The binder covers a patch of glutamyl-Q tRNA(Asp) synthetase from Pseudomonadota where a loop of charged and nonpolar residues runs among several helices, beside a strand. Structures and binding outcomes alike are computed here, with nothing measured by experiment.

The target sequence is: MAYRGRFAPSPTGPLHFGSLVAALASWLDARAHDGTWLVRIEDIDPLREAPGAAQRILNTLAAHRLVPDELPWYQSQRSEAYDAALAQLRQAGRLYPCPCSRSELNAHGGQHPRHCRERPDWNQPEPFALRFPVEAHDGHWYDRVLGEQPLRLVREKDDAVLRRKEGFYAYHLAVVVDDIAQGINQVVRGQDLADLTPTHLCLYDALEETPPTYLHFPVVCNERGQKLSKQAGASAIDDTMAPRNISQALTALAHRPPGNLNEGPVEKQLEWAVSHWDPDRLRRA

The starting design, an 86-residue minibinder that meets this patch with two helices, is: GDMRLEFEVNGKRFVATFDKRRGTIELRDENGEVLLTLRLKKRVQENAEKAMELIAQLTRFAESIPDPEERKRLYEYIGSQLQRRY

Predicted complex (target, then binder):
């Protein structure tokens, strides 16, 4: 099967350095396999969307020569696919309505005081969330960087929300449905998302689809091991500094380019990076 | 058949055309100069319209680059990257 991978940012603001590293890692892995690399704008929560962020993200990718192979998708245009998947899960007995609040569940150790899973009431008035029931698992999954990982879920406690009470589709549903629809067979993302993989694997199984192979690269850190997330002081990528941004992102991925490539051009930095891409280096962060 | 997509960026006109006989997409500026060429494999020619839309989107960014020589290199790079897929 031909390699199909993607970068799937949420348009909550312009790209920051950690997001650029994610885009670059997924792009490099695709190009090293002569594969397809896609971009999907995950604009499923209009309350969190920043005006103009999607276009700014696409502009930053282009400035860094990370060119998508197909027209980018927008999840805001995909509600029919998400509703179809929810209907499929409901028909299979793999969906239940849940009016419990987050604070209410936390107060009960993650258990549902209304017994939503055991006594689903589809006739109750809105609002209610739609949850995906999981069973206890004692299995494994394999990550190309992390190696063998436990597939561990706790019945009821780990029953993920697929549609929020407000009617917004949850990340878990949208990411799996659209990765299936786009034929994604390789998912490259930060290790901060690795713990979501068991839920996603169970969703693939419930939807009767083959899951992708996963690669979770290390969280981006400074030279002292501190995370470079969107905590205090994080700033948008400066597109006029693309060669330096790429050199820094490659270094963060344990692929420090030769000194003569530190200032670009970006095309040559990427050419070098593709030919030297070795995911095994990501294990020794 | 043949397809044509006209669009405007920063007051400049661009035309992307698909020639079914040759299986090629060409992007031209307002002076008729070819900025990039994409030769579609037979099995993906049904995707010609979406490829032209992607090219139009990428043209909007390329035309924000003020240096003509850098802009030319970007068009060549875009063509080479899309050619891997098509």
């Amino acid at each position: 099967m031909a390699y199909r991978g993607r970068f799937a940012p949420s348009p909550t603001g312009p790209l920051h350095f950690g997001s650029l590293v994610a885009a670059l890692a997924s792009w490099l892995d695709a190009r090293a396999h002569d594969g397809t690399w896609l971009v999907r704008i995950e604009d499923i929560d209009p309350l969190r969307e920043a005006p103009g962020a999607a276009q700014r993200i696409l502009n930053t990718l282009a400035a860094h020569r990370l060119v998508p192979d197909e027209l980018p998708w927008y999840q805001s245009q995909r509600s029919e696919a998400y509703d179809a998947a929810l209907a499929q899960l409901r028909q299979a007995g793999r969906l239940y309505p849940c009016p419990c609040s987050r604070s209410e569940l936390n107060a009960h150790g993650g258990q549902h005081p209304r017994h939503c899973r055991e006594r689903p009431d589809w006739n109750q008035p809105e609002p209610f969330a739609l949850r995906f029931p999981v069973e206890a698992h004692d299995g494994h999954w394999y990550d190309r960087v992390l190696g063998e990982q436990p597939l561990r879920l706790v019945r009821e406690k780990d029953d993920a929300v697929l549609r929020r009470k407000e009617g917004f589709y949850a990340y878990h549903l949208a990411v799996v449905v659209d990765d299936i629809a786009q034929g994604i067979n390789q998912v490259v993302r930060g290790q901060d998302l690795a713990d979501l993989t068991p839920t996603h694997l169970c969703l693939y199984d419930a939807l009767e689809e083959t899951p992708p192979t996963y690669l979770h690269f290390p969280v981006v850190c400074n030279e002292r091991g501190q995370k470079l997330s969107k905590q205090a002081g994080a700033s948008a990528i400066d597109d006029t500094m693309a060669p330096r941004n790429i050199s820094q992102a490659l270094t963060a991925l344990a692929h420090r380019p030769p000194g003569n490539l530190n200032e670009g051009p970006v095309e040559k930095q990427l050419e070098w990076a593709v030919s030297h891409w070795d995911p095994d280096r990501l294990r020794r962060a | 058949g043949d397809m044509r997509l006209e669009f405007e960026v920063n007051g400049k006109r661009f035309v992307a055309t698909f020639d079914k006989r040759r299986g090629t997409i060409e992007l031209r500026d307002e002076n008729g100069e070819v900025l990039l060429t994409l030769r579609l494999k037979k099995r993906v020619q049904e995707n010609a319209e979406k490829a032209m839309e992607l090219i139009a989107q990428l043209t909007r960014f390329a035309e924000s680059i003020p240096d003509p020589e850098e802009r030319k290199r970007l068009y060549e790079y875009i063509g080479s990257q899309l050619q891997r897929r098509y």

Substitutions always refer to the binder, and the partners that a binder residue contacts always belong to the target.

The first design combines L58F and R85N. Binder Leu58, in helix 1, grazes Val67, while Arg85, in helix 2, rests on Thr36 and Asp69 and pairs with target Glu70 near Arg4. The model reports impaired binding. Phe58 packs against Ala62, Val67 and Pro68, and Asn85 hydrogen-bonds to Thr36 and Asp69, but binder Leu54 loses Pro68. The ring may crowd its neighbour, although neither substitution is isolated.

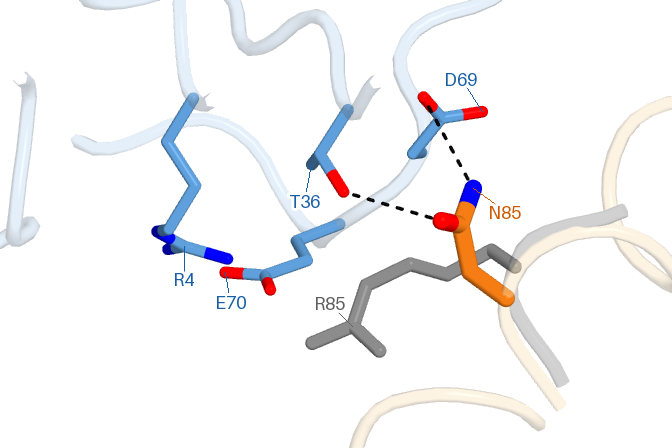
R85N beside Arg4, Thr36, Asp69 and Glu70, with the old side chain gray, the new one orange and target residues blue. These views use one predicted model apiece and draw its polar contacts as dashes; the text goes by what most predictions agree on, which may be fewer bonds.

The next design joins E53R in helix 1 to Q81I in helix 2. Glu53 lies against Leu71, and Gln81 hydrogen-bonds to Arg31 and touches Val67. When both are introduced, the predicted complex is much weaker. Neither new side chain makes more than glancing contact, and binder Tyr86 loses its backbone bond to Asp69. These losses probably outweigh new packing further along helix 1.

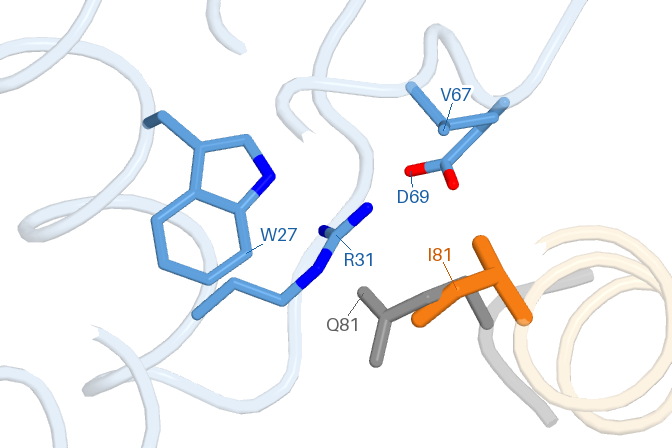
Q81I with target Trp27, Arg31, Val67 and Asp69.

L54I alters a helix 1 leucine that lies along the target loop from Pro68 to Leu71. In short, binding is likely far worse. Ile54 only brushes Asp69, and the binder shifts its pose. Since the two residues are isomers, shape is the probable cause: isoleucine branches closer to the backbone.

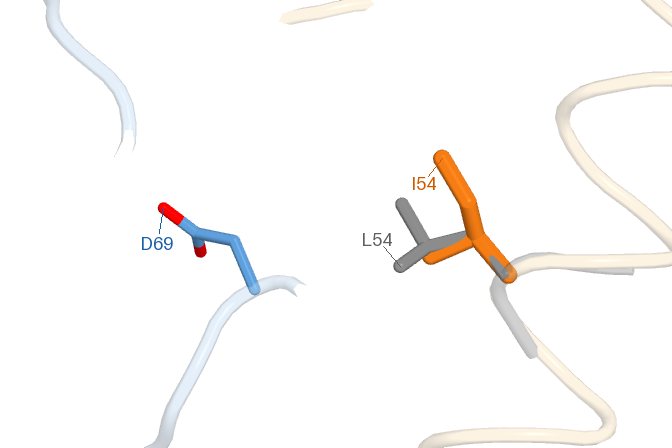
L54I near target Asp69, with the old binder laid onto the new pose.

R84Y and R85D replace adjacent helix 2 arginines, which form salt bridges with target Asp34 and Glu70 respectively. The variant's modelled grip loosens sharply. It cannot be placed reliably, so its contacts are unknown, but removing two positive charges and adding an acid plausibly suits this acidic area poorly.

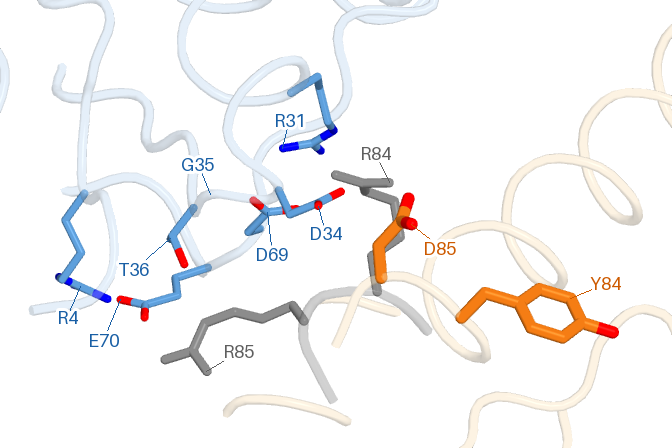
R84Y and R85D laid onto the earlier pose, with target Arg4, Arg31, Asp34, Asp69 and Glu70.

L74R and R84Q also fall in helix 2, where Leu74 leans on Arg65 and Arg84 engages Arg31 and Asp34. This variant is predicted to bind much worse, again without a dependable pose. Repulsion between Arg74 and target Arg65 could contribute, as could losing the Asp34 salt bridge.

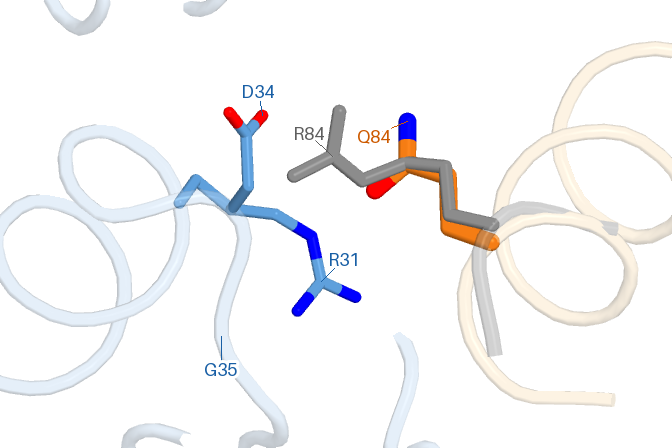
R84Q laid onto the earlier pose, with target Arg31, Asp34 and Gly35.

R85Q alone neutralises the arginine that pairs with target Glu70 but also approaches Arg4. The substitution seems to help predicted binding, and this becomes the working design. Gln85 hydrogen-bonds to Thr36 and target Glu70 while staying against Asp69. In this pose it probably preserves useful polar contacts without placing a positive charge near Arg4.

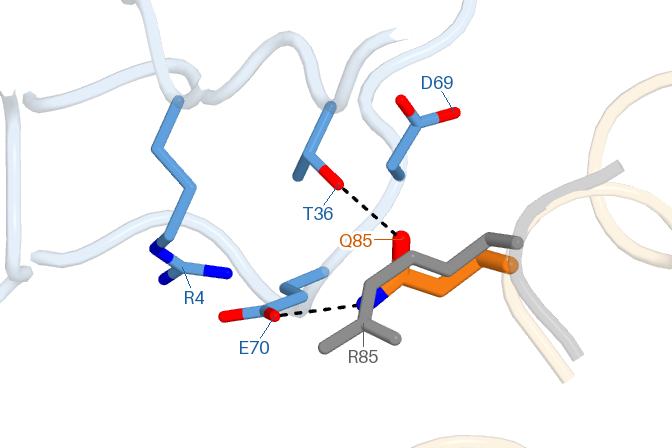
R85Q with target Arg4, Thr36, Asp69 and Glu70.

K50R and Q57R modify helix 1, where Lys50 skims Leu71 and Gln57 rests on Pro72. The model reports severely impaired binding. No trustworthy pose emerges, so contacts cannot explain the result.

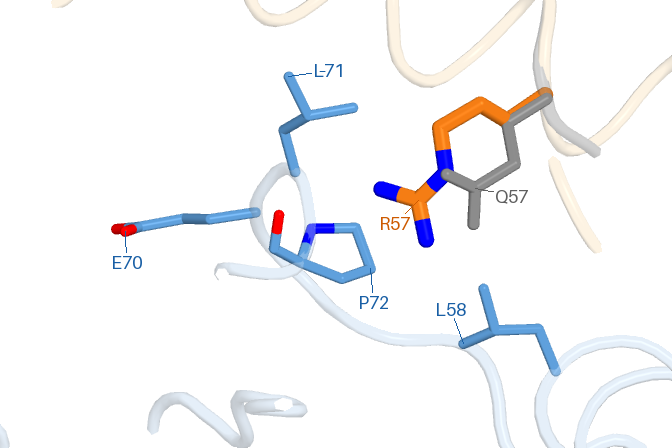
Q57R laid onto the earlier pose, with target Leu58, Glu70, Leu71 and Pro72.

Y86F removes the hydroxyl from the binder's terminal residue, which hydrogen-bonds to the backbone of Asp69. With this substitution, the computed complex is far weaker. Phe86 finds no lasting contact, and helix 1 packing rearranges. The hydroxyl may therefore fasten the binder's end to the target loop.

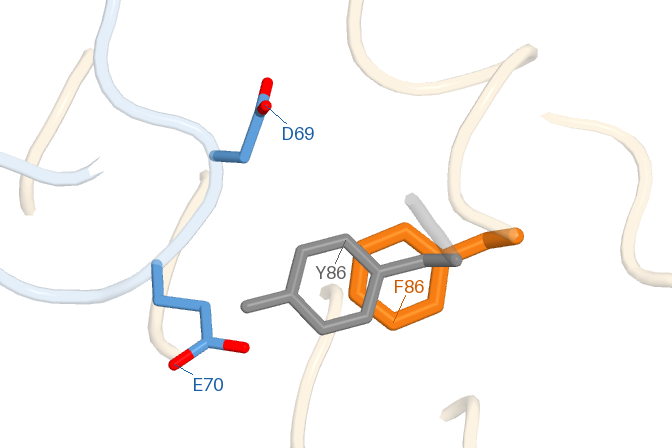
Y86F with target Asp69 and Glu70.

L74H and Y77W change two helix 2 residues that lie against Arg65. Tyr77 also bonds to that residue's backbone and touches Val67 and Glu267. The prediction, briefly, is better binding, and both enter the working design. His74 hydrogen-bonds to Arg65, while Trp77 keeps the backbone bond and extends to Trp27, Leu270 and Glu271. The broader indole plausibly fills this surface better, though the pair does not separate the contributions.

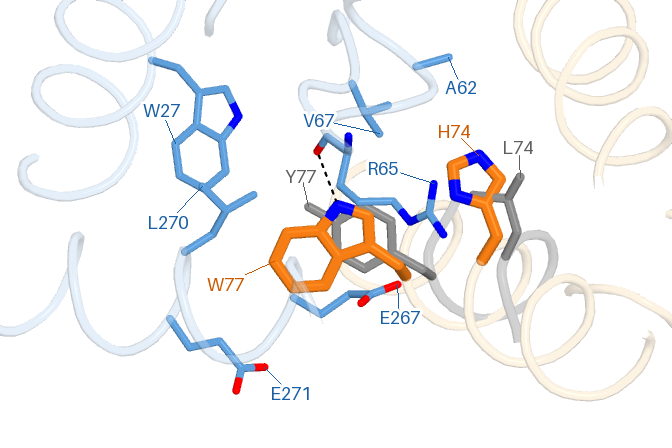
L74H and Y77W with target Trp27, Arg65, Glu267, Leu270 and Glu271.

F61N replaces a helix 1 ring that sits on Asn59, Ala62 and Ala63. The modelled grip tightens, and the substitution is carried forward. Asn61 touches target Leu58 and hydrogen-bonds to Asn59. Binder Ser64, Glu70 and His74 gain packing, while earlier helix 1 residues give up contacts with Leu71 and Pro72. Removing bulk may let the binder settle against this target helix.

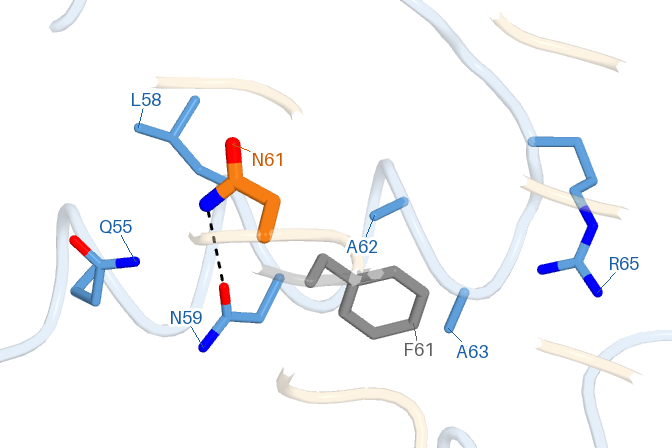
F61N with target Leu58, Asn59, Ala62 and Ala63.

N61A and E70S remove that asparagine and, in helix 2, the glutamate that forms a salt bridge with Arg65. This variant is expected to bind about equally well, and the working design stands. Ala61 makes only faint contact, and Ser70 hydrogen-bonds to Arg65. Unless the effects cancel, small size at position 61 appears more important than its hydrogen bond.

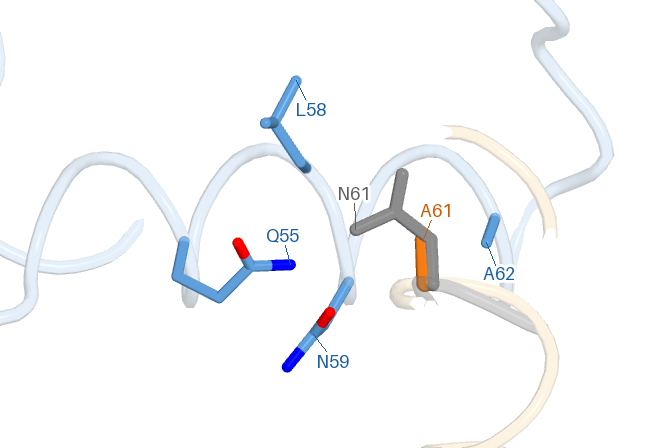
N61A with target Gln55, Leu58, Asn59 and Ala62.

Q85R restores arginine where glutamine now contacts Gly35, Thr36 and Asp69. The reversal seems not to matter for predicted binding, so Gln85 stays. Arg85 now pairs with Asp34 and Asp69 and approaches Arg31 instead of Arg4. Attraction may offset repulsion here, suggesting that glutamine's earlier advantage depends on context.

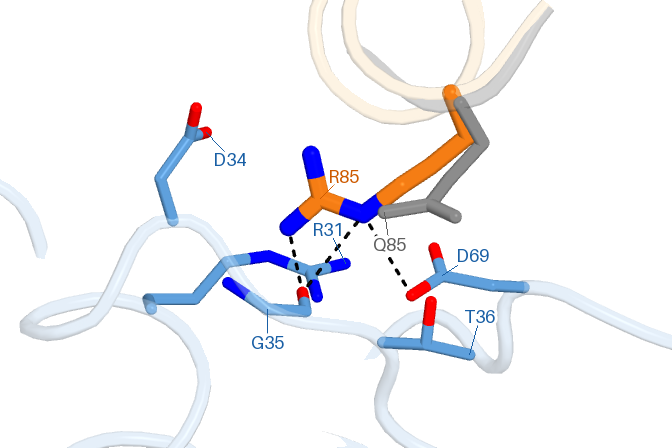
Q85R with target Arg31, Asp34, Gly35, Thr36 and Asp69.

K20E reverses the charge of a binder loop residue that has no persistent partner. The model reports unaltered binding, and the substitution is not kept. Glu20 likewise stays clear of the target, which probably explains the indifference.

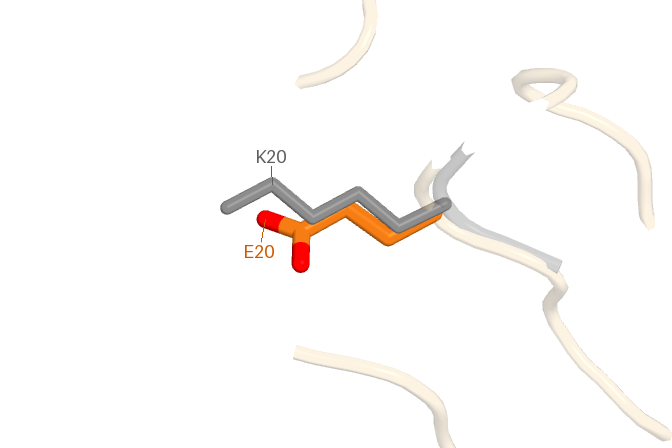
K20E, with no target residue close enough to be drawn.

L54N and Y86I affect two contacts with the target loop: Leu54 against Asp69 and Glu70, and Tyr86 bonded to the Asp69 backbone. When they are introduced, the predicted complex is much weaker. Asn54 makes its own bond to that backbone and touches target Glu70 and Leu71, but Ile86 is disengaged. The new bond apparently cannot replace what leucine and tyrosine together supply.

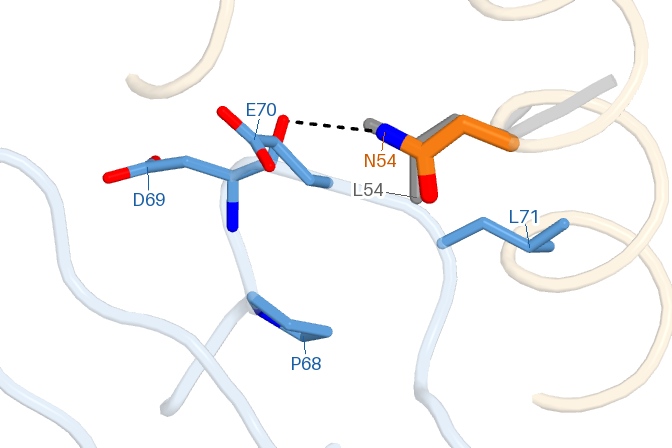
L54N with target Pro68, Asp69, Glu70 and Leu71.

L54I returns alongside L82A, which shortens a helix 2 leucine lying just within reach of Val67, Pro68 and Asp69. In brief, the prediction is worse binding. Ile54 contacts target Glu70 and Leu71 but leaves Asp69, Ala82 has no stable partner, and binder Gln85 loses its hydrogen bonds. This fits a preference for leucine at position 54, although L82A may contribute.

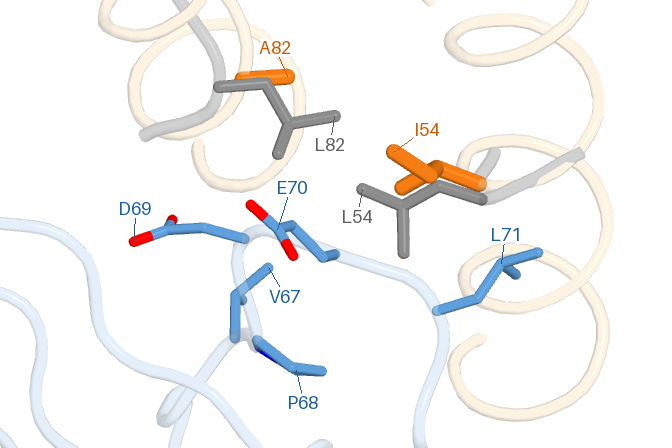
L54I and L82A with the target loop from Val67 to Leu71.

N61H puts a ring in place of the asparagine that contacts target Leu58 and Asn59. The computed grip loosens. His61 keeps both interactions and adds Ala62, but binder Ser64 loses Asn59. Like phenylalanine, histidine may be too bulky for the helices to approach closely.

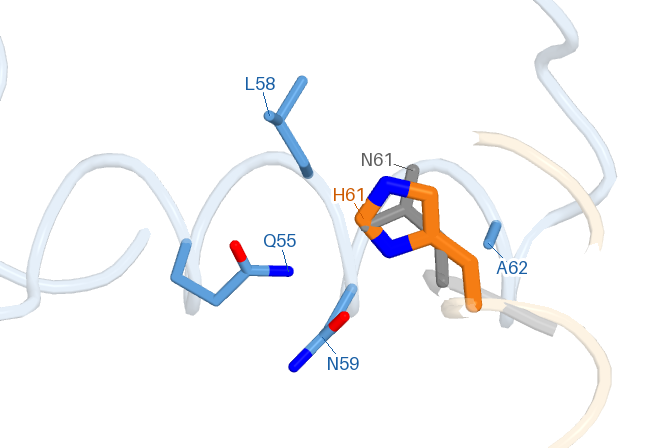
N61H with target Gln55, Leu58, Asn59 and Ala62.

R60Q and H74L change a helix 1 arginine that grazes Gln55 and Asn59, and the histidine resting on Ala62 and Arg65. The variant is predicted to bind about the same and is not adopted. Both new residues reproduce those contacts. Histidine thus appears dispensable, which points indirectly to Trp77 as the source of the earlier paired gain.

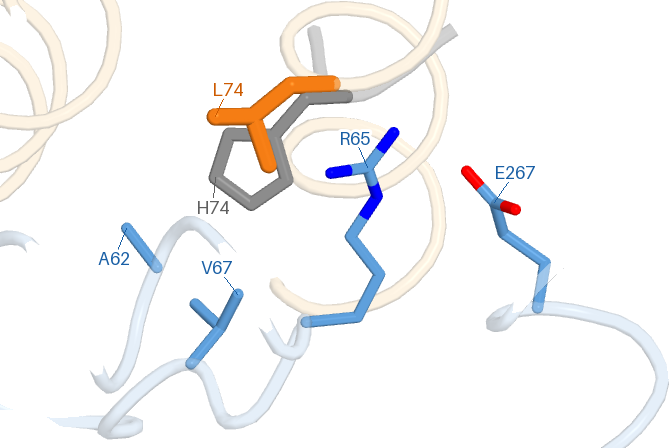
H74L with target Ala62, Arg65, Val67 and Glu267.

The best design overall carries F61N, L74H, Y77W and R85Q. Its interface is modelled with confidence, and its predicted binding is far better than that of the starting design.

Its sequence is: GDMRLEFEVNGKRFVATFDKRRGTIELRDENGEVLLTLRLKKRVQENAEKAMELIAQLTRNAESIPDPEERKRHYEWIGSQLQRQY

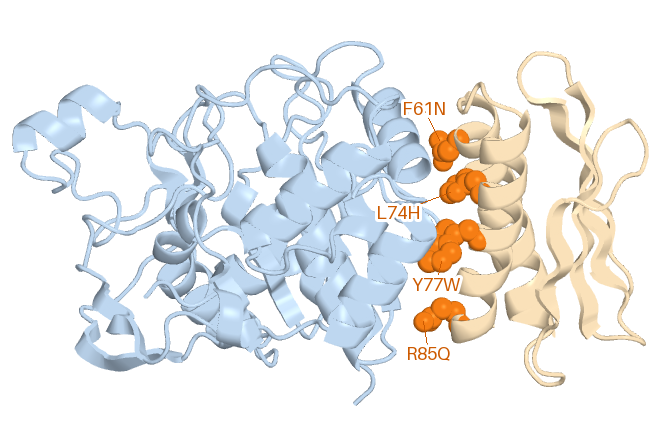
The final complex, with the target pale blue, the binder pale orange and side chains that differ from the start as orange spheres.

The predictions favor a binder that holds the target loop around Asp69 with both a leucine at position 54 and a tyrosine at position 86. Along helix 2, they favor a broad aromatic at position 77, reaching target Trp27 and Leu270, and a glutamine at position 85, although arginine does equally well there in the final setting. Binder Gln57, Gln81 and Arg84, which meet target Leu71, Arg31 and Asp34 respectively, appear worth retaining, but that evidence comes only from paired substitutions. Position 61 is best kept small, while position 74 accepts histidine or leucine. The predictions argue against a ring at position 61, isoleucine at 54 and loss of the hydroxyl at 86, and, less certainly, against an acid at 85 or an arginine at 74 facing target Arg65.